Mutating an antibody Fv against a bacterial PRC-barrel domain-containing protein

The surface that the binder covers is made of strands and loops, with acidic and basic side chains scattered among aromatic and aliphatic ones. It belongs to a bacterial PRC-barrel domain-containing protein, and the sequence used may be just one domain.

Target: MSDYKLDGNYLRDRRGIKIGRIDGKYIRDGKSTIVGRIDDKYIRDSHGIKIADFDGTYIKDKRGVKIGTIDDVHKSINGVGGISLVALWILFVR

Starting Fv: VH: QVQLVESGGGVVQPGRSLRLSCAASGFTFSSYGMHWVRQAPGKGLEWVAVMLDKGGRKDYVDSVKGRFTISRDNSKNTLYLQMNRLRAEDTAVYYCARMSQPVGSDPDPEPYFGIAVWGQGTTVTVSS VL: DIQMTQSPSSLSASVGDRVTITCRASQGISDDVGWYQQKPGKAPKRLIYAADKLQSGVPSRFSGSGSGTEFTLTISSVQPEDFVTYYCLQHFILPFTFGGGTKVEIK

Structure prediction before any mutation:
């Protein structure tokens, strides 16, 4: 069983606590503070600095080194999604 | 008006330490990422370090890792750079700098990050 | 890390000339480029942000262009106060990196 669940736009931990939220191009924490942003294939932190990118299959860190795949994300998070789900994985799970 | 004022520069021998301070005013200091940028005599600008948020997230240029420590005291609106084991190549004017946008601002219709505000600089000279 | 290759390192111009300075990033950096002017003995001042947006209070003779890997600062008609040094900065990923600078000199 995955440790995390995407319930609508909310990421819940195994206790059911909302720890993150997808809000359009923004990723927010449980207090609704912006902690990440999505820009095309780039995943950025709250300061606009790229921390990862996603091409539909591969997830790479800021230096372009592969750190996982969409399949790795689905092992941790029960839910359907693209780059927004990857962003939740990077910011809250990994 | 936004203002950054650096202090703590001076002349020191190699191997010694200095602590630079940057006093900030005119904005909510705790909400902004803060940087140090240096410029050796007759040379270009070199980014040195960042303190991005109060969660302690920091990064450094490789040449100073393990020797320099960036920190901040939000109650005093002050950014610090602790510089240990100083070398001749650390000789430079050191600028305190602030990012364009505060952390967690909402709404943010157009992200235009980067470095927007600079202090006047403080000079560090490392020589025997 | 991203290398910013700024060219030329210096150039000579007459008042009224069009001046073009370029920065090339070693990888794609979206539009995360700022352009800075630095007068001797002074702190840098931002002219352009987001590659092509003019900072408030900066004369309209300054403009920026580019995206991805190649970026340009243009001064449409150089004025006497513009004969100083210019830098590009990438802020796409940490560490941030400046270009090597371009000194614009009076001919």
């Amino acid at each position: 069983m995955s440790d995390y669940k995407l319930d609508g736009n909310y990421l819940r931990d195994r206790r059911g606590i909302k720890i993150g939220r997808i809000d359009g191009k923004y990723i927010r924490d449980g207090k609704s503070t912006i902690v990440g942003r999505i820009d095309d294939k780039y995943i950025r932190d709250s300061h606009g600095i790229k921390i990862a990118d996603f091409d539909g299959t591969y997830i790479k860190d800021k230096r372009g080194v592969k750190i996982g795949t969409i399949d790795d994300v689905h092992k941790s998070i029960n839910g359907v999604g693209g780059i927004s789900l990857v962003a939740l994985w990077i910011l809250f799970v990994r | 008006q936004v203002q950054l004022v650096e202090s703590g520069g001076g002349v020191v021998q190699p191997g010694r330490s200095l602590r630079l301070s940057c006093a900030a005013s005119g904005f909510t200091f705790s909400s902004y990422g803060m940087h140090w940028v240096r410029q050796a005599p007759g040379k270009g600008l070199e980014w040195v370090a960042v303190m991005l948020d109060k969660g302690g997230r920091k990064d450094y240029v490789d040449s100073v890792k393990g020797r320099f420590t960036i920190s901040r005291d939000n109650s005093k609106n002050t950014l610090y750079l602790q510089m240990n084991r100083l070398r001749a190549e650390d000789t430079a004017v050191y600028y305190c700098a602030r990012m364009s946008q505060p952390v967690g601002s909402d709404p943010d219709p157009e992200p235009y990050f980067g470095i927007a505000v600079w202090g006047q600089g403080t000079t560090v000279t490392v020589s025997s | 890390d991203i290398q910013m290759t700024q060219s030329p390192s210096s150039l000579s111009a007459s008042v009224g000339d069009r001046v073009t300075i370029t920065c090339r990033a070693s990888q794609g950096i979206s539009d995360d480029v700022g352009w800075y002017q630095q007068k001797p003995g002074k702190a840098p001042k931002r002219l352009i942000y987001a590659a092509d947006k003019l900072q408030s209070g900066v004369p309209s003779r300054f403009s920026g262009s580019g995206s991805g890997t190649e970026f340009t600062l243009t001064i449409s008609s150089v004025q006497p106060e513009d004969f100083v040094t210019y830098y590009c900065l990438q802020h796409f990923i940490l560490p941030f990196t400046f270009g090597g600078g371009t000194k614009v000199e009076i001919k």

All structures and effects on binding here are computed from a prediction of the interface, not measured. Numbering is sequential along each chain. Binder residues are labelled VH or VL, and the others are the target's. Each variant is made from, and compared with, the parent: the best design so far.

The starting Fv has no reliable placement on the target, so its residues have no contacts to assign. It receives VH R57N in CDR-H2 and VH D108V in CDR-H3. Predicted affinity falls. The variant is no easier to place, leaving no structural explanation, and is dropped.

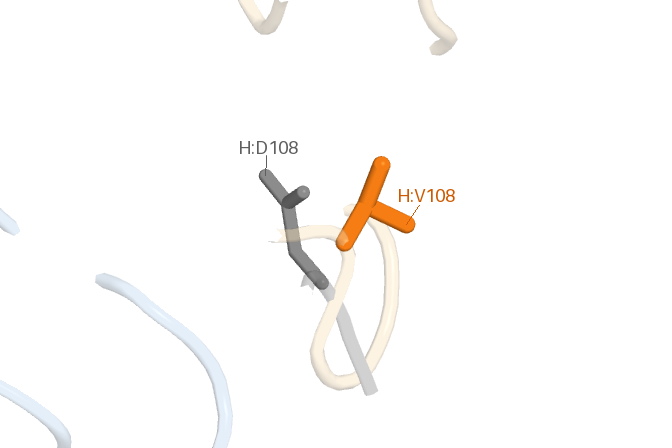
VH D108V, with the old binder laid onto the new pose and no target residue near enough to draw; close-ups show old side chains gray, new ones orange and target residues blue. These views use one predicted model apiece and draw its polar contacts as dashes; the description keeps to bonds found in a majority of the models.

The next variant spreads across the loops: VH D53F (CDR-H2), VH V103A (CDR-H3), VL D32E (CDR-L1) and VL L94W (CDR-L3), again without known contacts. The set is predicted to be harmful. The pose remains uncertain, and the starting Fv stays the parent.

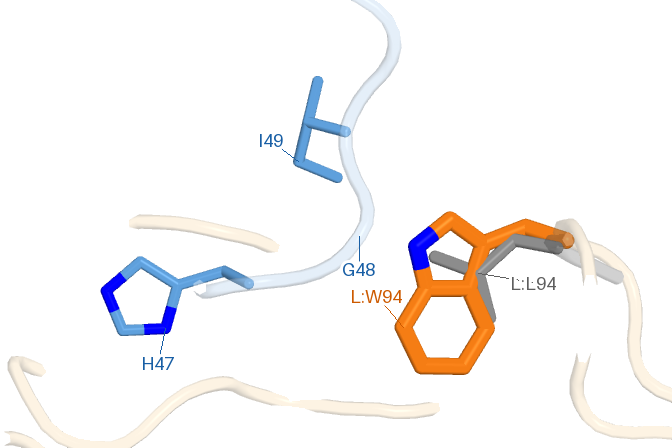
VL L94W near target H47, G48 and I49, with the old binder laid onto the new pose.

VH P111H in CDR-H3 is paired with VL S30K in CDR-L1, neither old residue having a defined partner. Computed binding goes up sharply, and this becomes the parent. The Fv now has a definite pose, in which VL K30 forms salt bridges with target D39 and D40 and lies against D39 and Y42. VH H111 makes no consistent contact. A lysine meeting an acidic patch is the likelier cause, though losing the proline could also reshape CDR-H3.

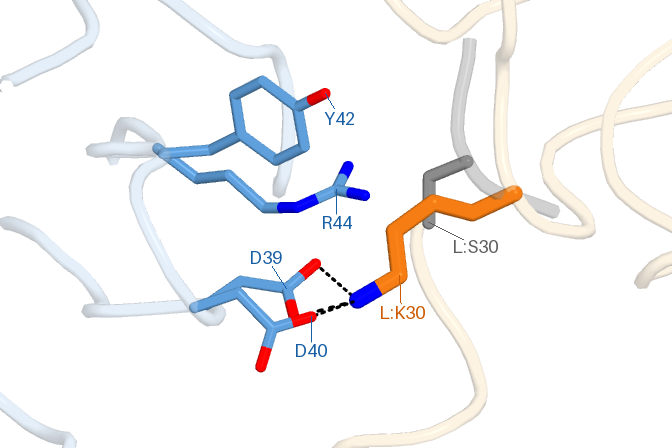
VL S30K with target D39, D40, Y42 and R44.

VH D106E lengthens a CDR-H3 aspartate that rests on target Y26, while VL F96P replaces a CDR-L3 ring that rests on I49. The pair is predicted to diminish binding and is discarded. VH E106 reaches R28 for a salt bridge and touches I34, but VL P96 loses hold of I49. The new charge pair probably does not repay the lost packing.

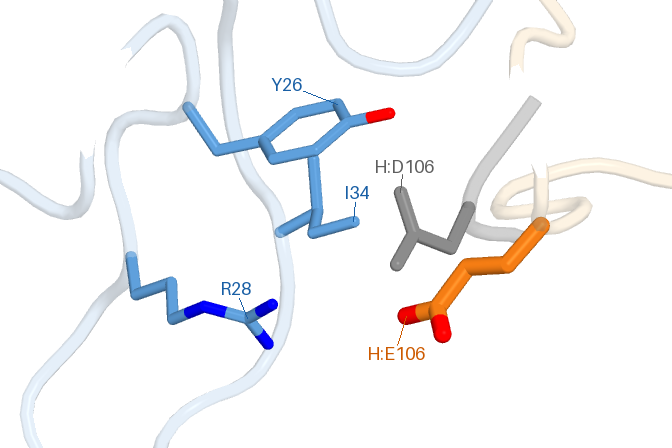
VH D106E with target Y26, R28 and I34.

VH R57D reverses a charge paired with target D45, and VL L94Y enlarges a leucine touching I49. Predicted affinity falls, so the parent stands. VL Y94 still meets I49 and VH V103 gains contact with S46, but VH D57 has no lasting partner. Giving up the salt bridge to an acidic residue is the plausible cost.

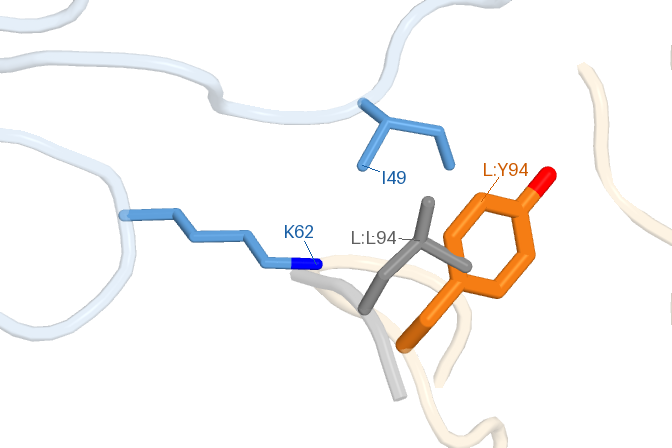
VL L94Y with target I49 and K62.

VL F92Q and VL I93F alter neighbours in CDR-L3. The phenylalanine lies against target Y42, R44 and K50 and shares a backbone hydrogen bond with K50, which the isoleucine also touches. Computed binding drops steeply, and the variant is rejected. It can no longer be placed with confidence, suggesting that this stretch anchors the Fv, although the two mutations cannot be separated.

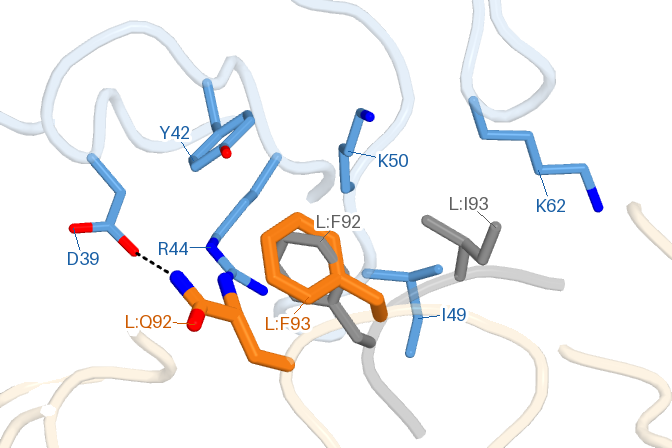
VL F92Q and VL I93F with target Y42, R44, K50 and nearby residues.

Tyrosines go in at VH D59Y, a CDR-H2 position that forms a salt bridge with target K62, and VH G104Y, where CDR-H3 grazes I34 and S46. They are predicted to be very harmful and are not kept. No reliable pose survives. Both the lost charge pair and a large ring in a space suited to glycine could contribute.

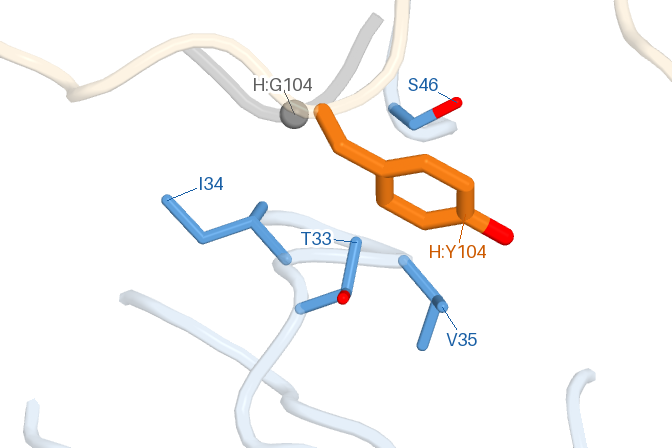
VH G104Y near target T33, I34, V35 and S46, with the variant laid onto the parent's pose.

VH R57W replaces the arginine paired with target D45, and VH P107Y replaces a CDR-H3 proline that brushes Y26. Predicted affinity falls a long way, leaving the parent in place. The pose again becomes uncertain. Tryptophan cannot supply arginine's charge, and the loop may also depend on proline's rigidity.

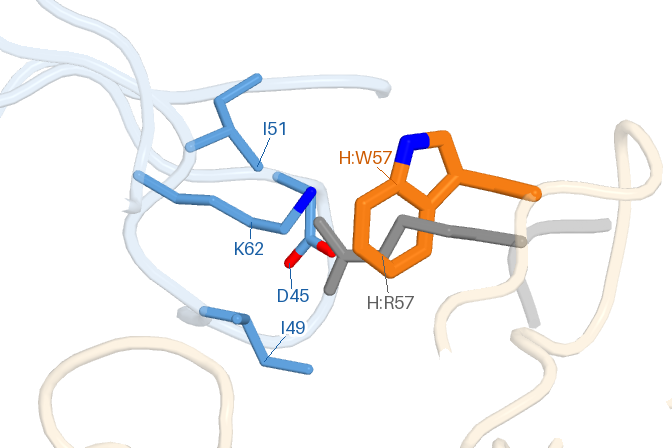
VH R57W with target D45, I49, I51 and K62.

VH Y112S shrinks a CDR-H3 residue that only skims target R37, and VL D31S neutralizes a CDR-L1 residue with no regular contact. Together they are predicted to boost binding, and both carry forward. Neither serine touches the target consistently, so the contacts do not explain the gain.

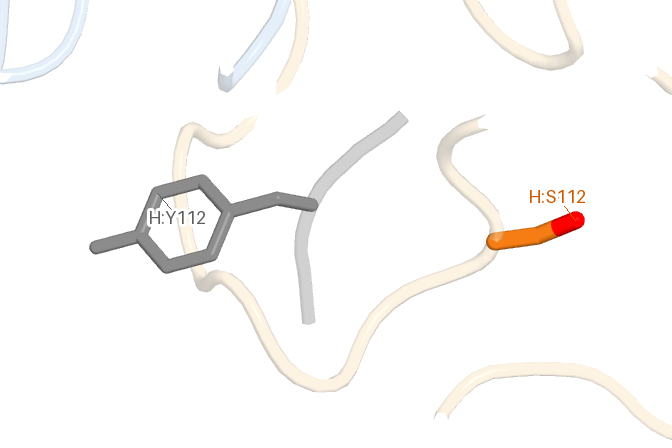
VH Y112S, with the old binder laid onto the new pose and no target residue near enough to draw.

VL L94M and VL F96Y change the CDR-L3 side chains that sit on target I49. Computed binding goes down, and both are dropped. The replacements still touch I49, and the backbone of VL M94 hydrogen-bonds to K62, but framework residue VL D1 loses its salt bridge with R63. Leucine and phenylalanine may simply fit this hydrophobic spot better.

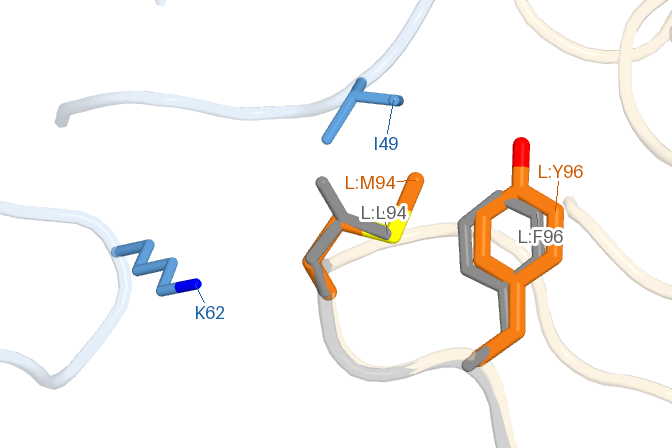
VL L94M and VL F96Y with target I49 and K62.

Within CDR-H3, VH M99D replaces a methionine lying against target H47, and VH P109Y changes a proline with no stable contact. The combination is predicted to diminish binding greatly and is set aside. The pose shifts, VH D99 hardly reaches H47, and VH Y109 finds no partner. A short, charged side chain is probably a poor substitute for methionine's nonpolar surface, though the proline may matter too.

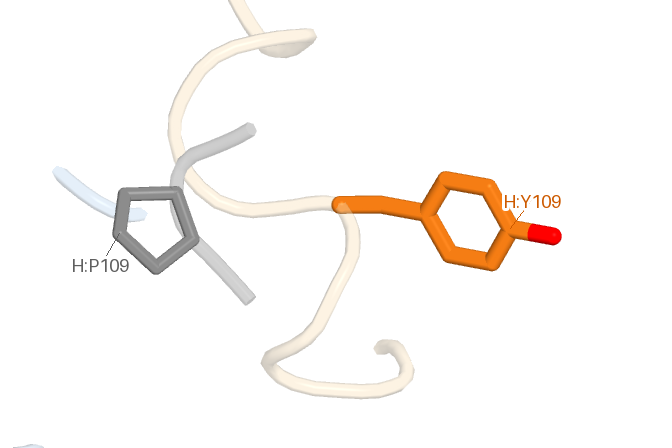
VH P109Y, with the old binder laid onto the new pose and no target residue near enough to draw.

VH F113P replaces a CDR-H3 ring touching target H47 and G48, and VL F92R replaces the ring on Y42, R44 and K50. This variant is predicted to be harmful, so the parent is retained. VH P113 keeps those neighbours, and VH M99 and VH V103 gain contact with I49 and S46, respectively. VL R92 pairs with D39 and D40, touches Y42 and makes a backbone hydrogen bond to R44, but it leaves K50 and brings positive charge near R44. VL K30 no longer lies against D39 or Y42, VL D32 sits close to the like-charged D39, and VL D1 loses R63. The arginine seems to compete for a patch that the lysine already serves.

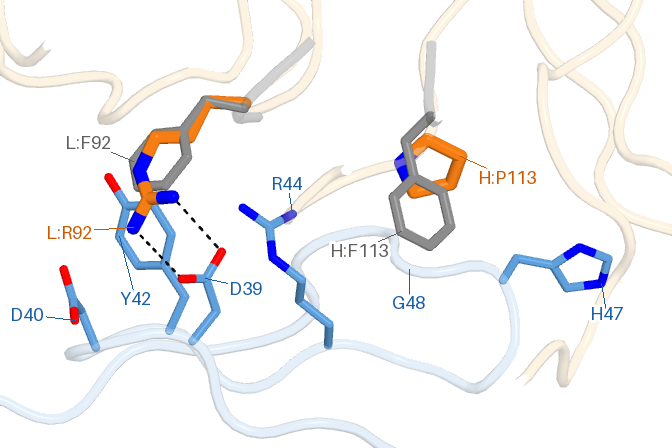
VL F92R and VH F113P near target D39, D40, Y42, R44, H47 and G48, with the old binder laid onto the new pose.

VH G55E (CDR-H2), VH Q101G and VH E110D (both CDR-H3) change residues without regular contacts, and VL I93T changes the isoleucine on target K50. Predicted affinity rises, and the variant becomes the parent. VL T93 stays against K50 and hydrogen-bonds to its backbone. VH E55 hydrogen-bonds to S46 despite nearing the acidic D45, while VH G101 and VH D110 remain out of steady contact. VH F113 gains a backbone hydrogen bond with H47, and VH S112 takes over its contact with G48. The added hydrogen bonds may explain the gain, but no single mutation can be credited.

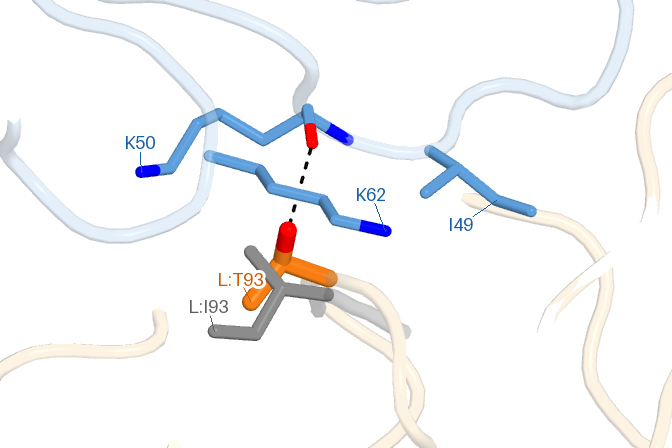
VL I93T with target I49, K50 and K62.

VH D59T changes the partner of target K62, and VH G104I adds bulk where glycine brushes T33, I34 and S46. Computed binding goes far down, and neither is kept. VH T59 offers K62 only a hydrogen bond. VH I104 presses on S46, VH D106 loses its hydrogen bond and packing with Y26, and G48 passes from VH S112 back to VH F113. A weaker link to K62 and a displaced CDR-H3 are both likely costs.

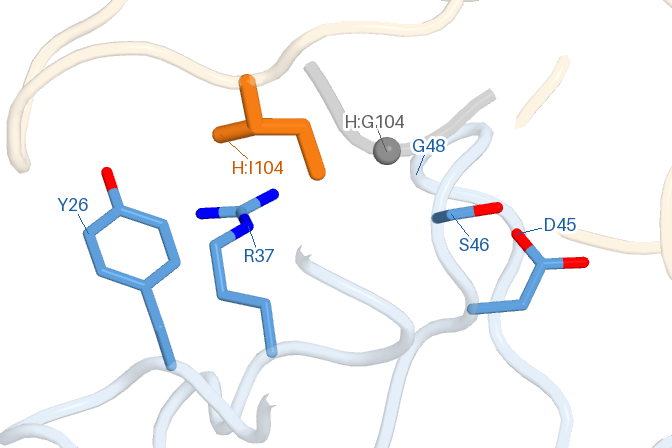
VH G104I near target Y26, R37, D45, S46 and G48, with the old binder laid onto the new pose.

VH P107T replaces the proline, now in light contact with target R37, H47 and G48, and VL D32N removes a charge paired with R44. The prediction is strongly harmful, and the parent holds. VL N32 keeps just a hydrogen bond to R44. The backbone of VH T107 hydrogen-bonds to R37 and VH D106 touches I34, but VH F113 loses its backbone bond with H47. The lost salt bridge and a looser loop may share the blame.

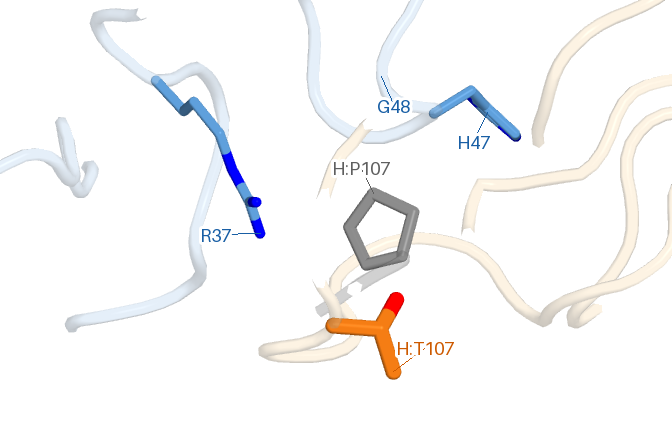
VH P107T with target R37, H47 and G48.

VH G104A, VH F113Q, VL K30L and VL D32N come together. In the parent, the glycine skims target T33, I34 and S46, the phenylalanine holds H47, the lysine engages D39, D40 and Y42, and the aspartate pairs with R44. Predicted affinity falls sharply, and the set is discarded. The Fv has no dependable pose. Stripping CDR-L1 of these salt bridges is a plausible cause, though the VH mutations may add to it.

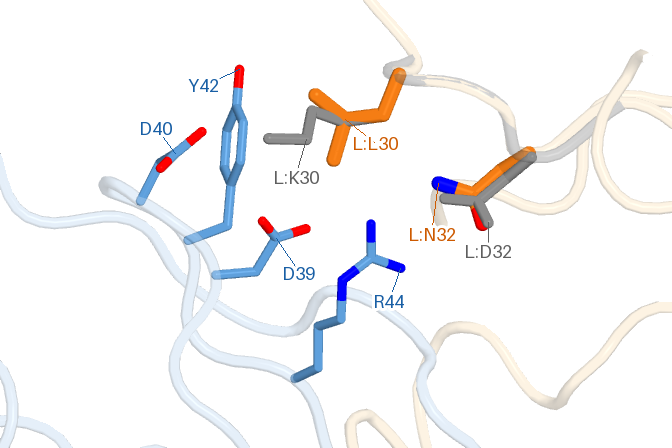
VL K30L and VL D32N near target D39, D40, Y42 and R44, with the variant laid onto the parent's pose.

VH D110K reverses a CDR-H3 charge with no consistent partner, and VL F92Q removes the ring on target Y42, R44 and K50. The pair is predicted to diminish binding severely and is dropped. VL Q92 keeps Y42 and K50, including the backbone bond, but no longer covers R44, and VL T93 loses its hydrogen bond to K50. VH K110 just reaches R44, itself positive. Arginine's flat guanidinium group probably suits an aromatic neighbour better than an incoming lysine.

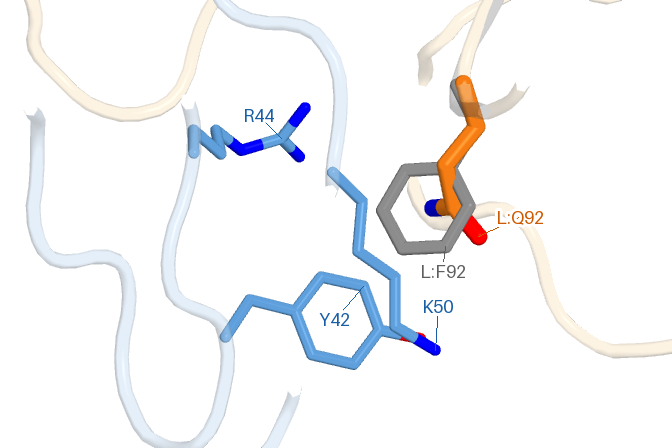
VL F92Q with target Y42, R44 and K50.

The best design is therefore the current parent, carrying VH G55E, Q101G, E110D, P111H and Y112S with VL S30K, D31S and I93T. Its predicted binding is far better than that of the start, and its interface is modelled with moderate confidence.

Final Fv: VH: QVQLVESGGGVVQPGRSLRLSCAASGFTFSSYGMHWVRQAPGKGLEWVAVMLDKEGRKDYVDSVKGRFTISRDNSKNTLYLQMNRLRAEDTAVYYCARMSGPVGSDPDPDHSFGIAVWGQGTTVTVSS VL: DIQMTQSPSSLSASVGDRVTITCRASQGIKSDVGWYQQKPGKAPKRLIYAADKLQSGVPSRFSGSGSGTEFTLTISSVQPEDFVTYYCLQHFTLPFTFGGGTKVEIK

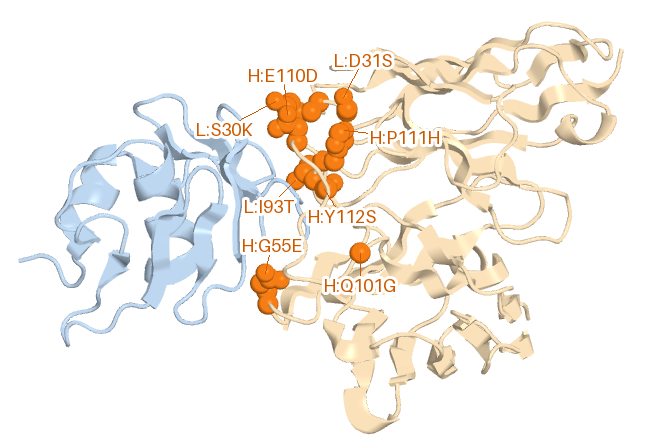
The final complex, with the target pale blue, the binder pale orange and side chains that differ from the start as orange spheres.

The predictions favor a binder that packs against the target's H47–K50 loop and matches the charges around it, with the caveat that every variant changed several positions at once. In the middle, they favor nonpolar side chains: VH M99, V103 and F113 on H47, VH L52 on H47 and I49, and VL L94 and F96 on I49. An aromatic VL F92 spans Y42, R44 and K50, and a small hydroxyl-bearing VL T93 bonds to the K50 backbone. Around these, they favor positive VL K30 at D39 and D40, positive VH R57 at D45, and acidic VL D32 at R44, VH D59 at K62, and VL D1 and VH D62 at R63. VH D106 meets Y26.

The predictions argue against neutralizing or reversing those charges, putting a polar or charged residue in place of VL F92 or VH M99, and disturbing the side chains on I49. They also favor leaving VH G104 and VH P107 alone, since every variant that replaces either has much weaker computed binding.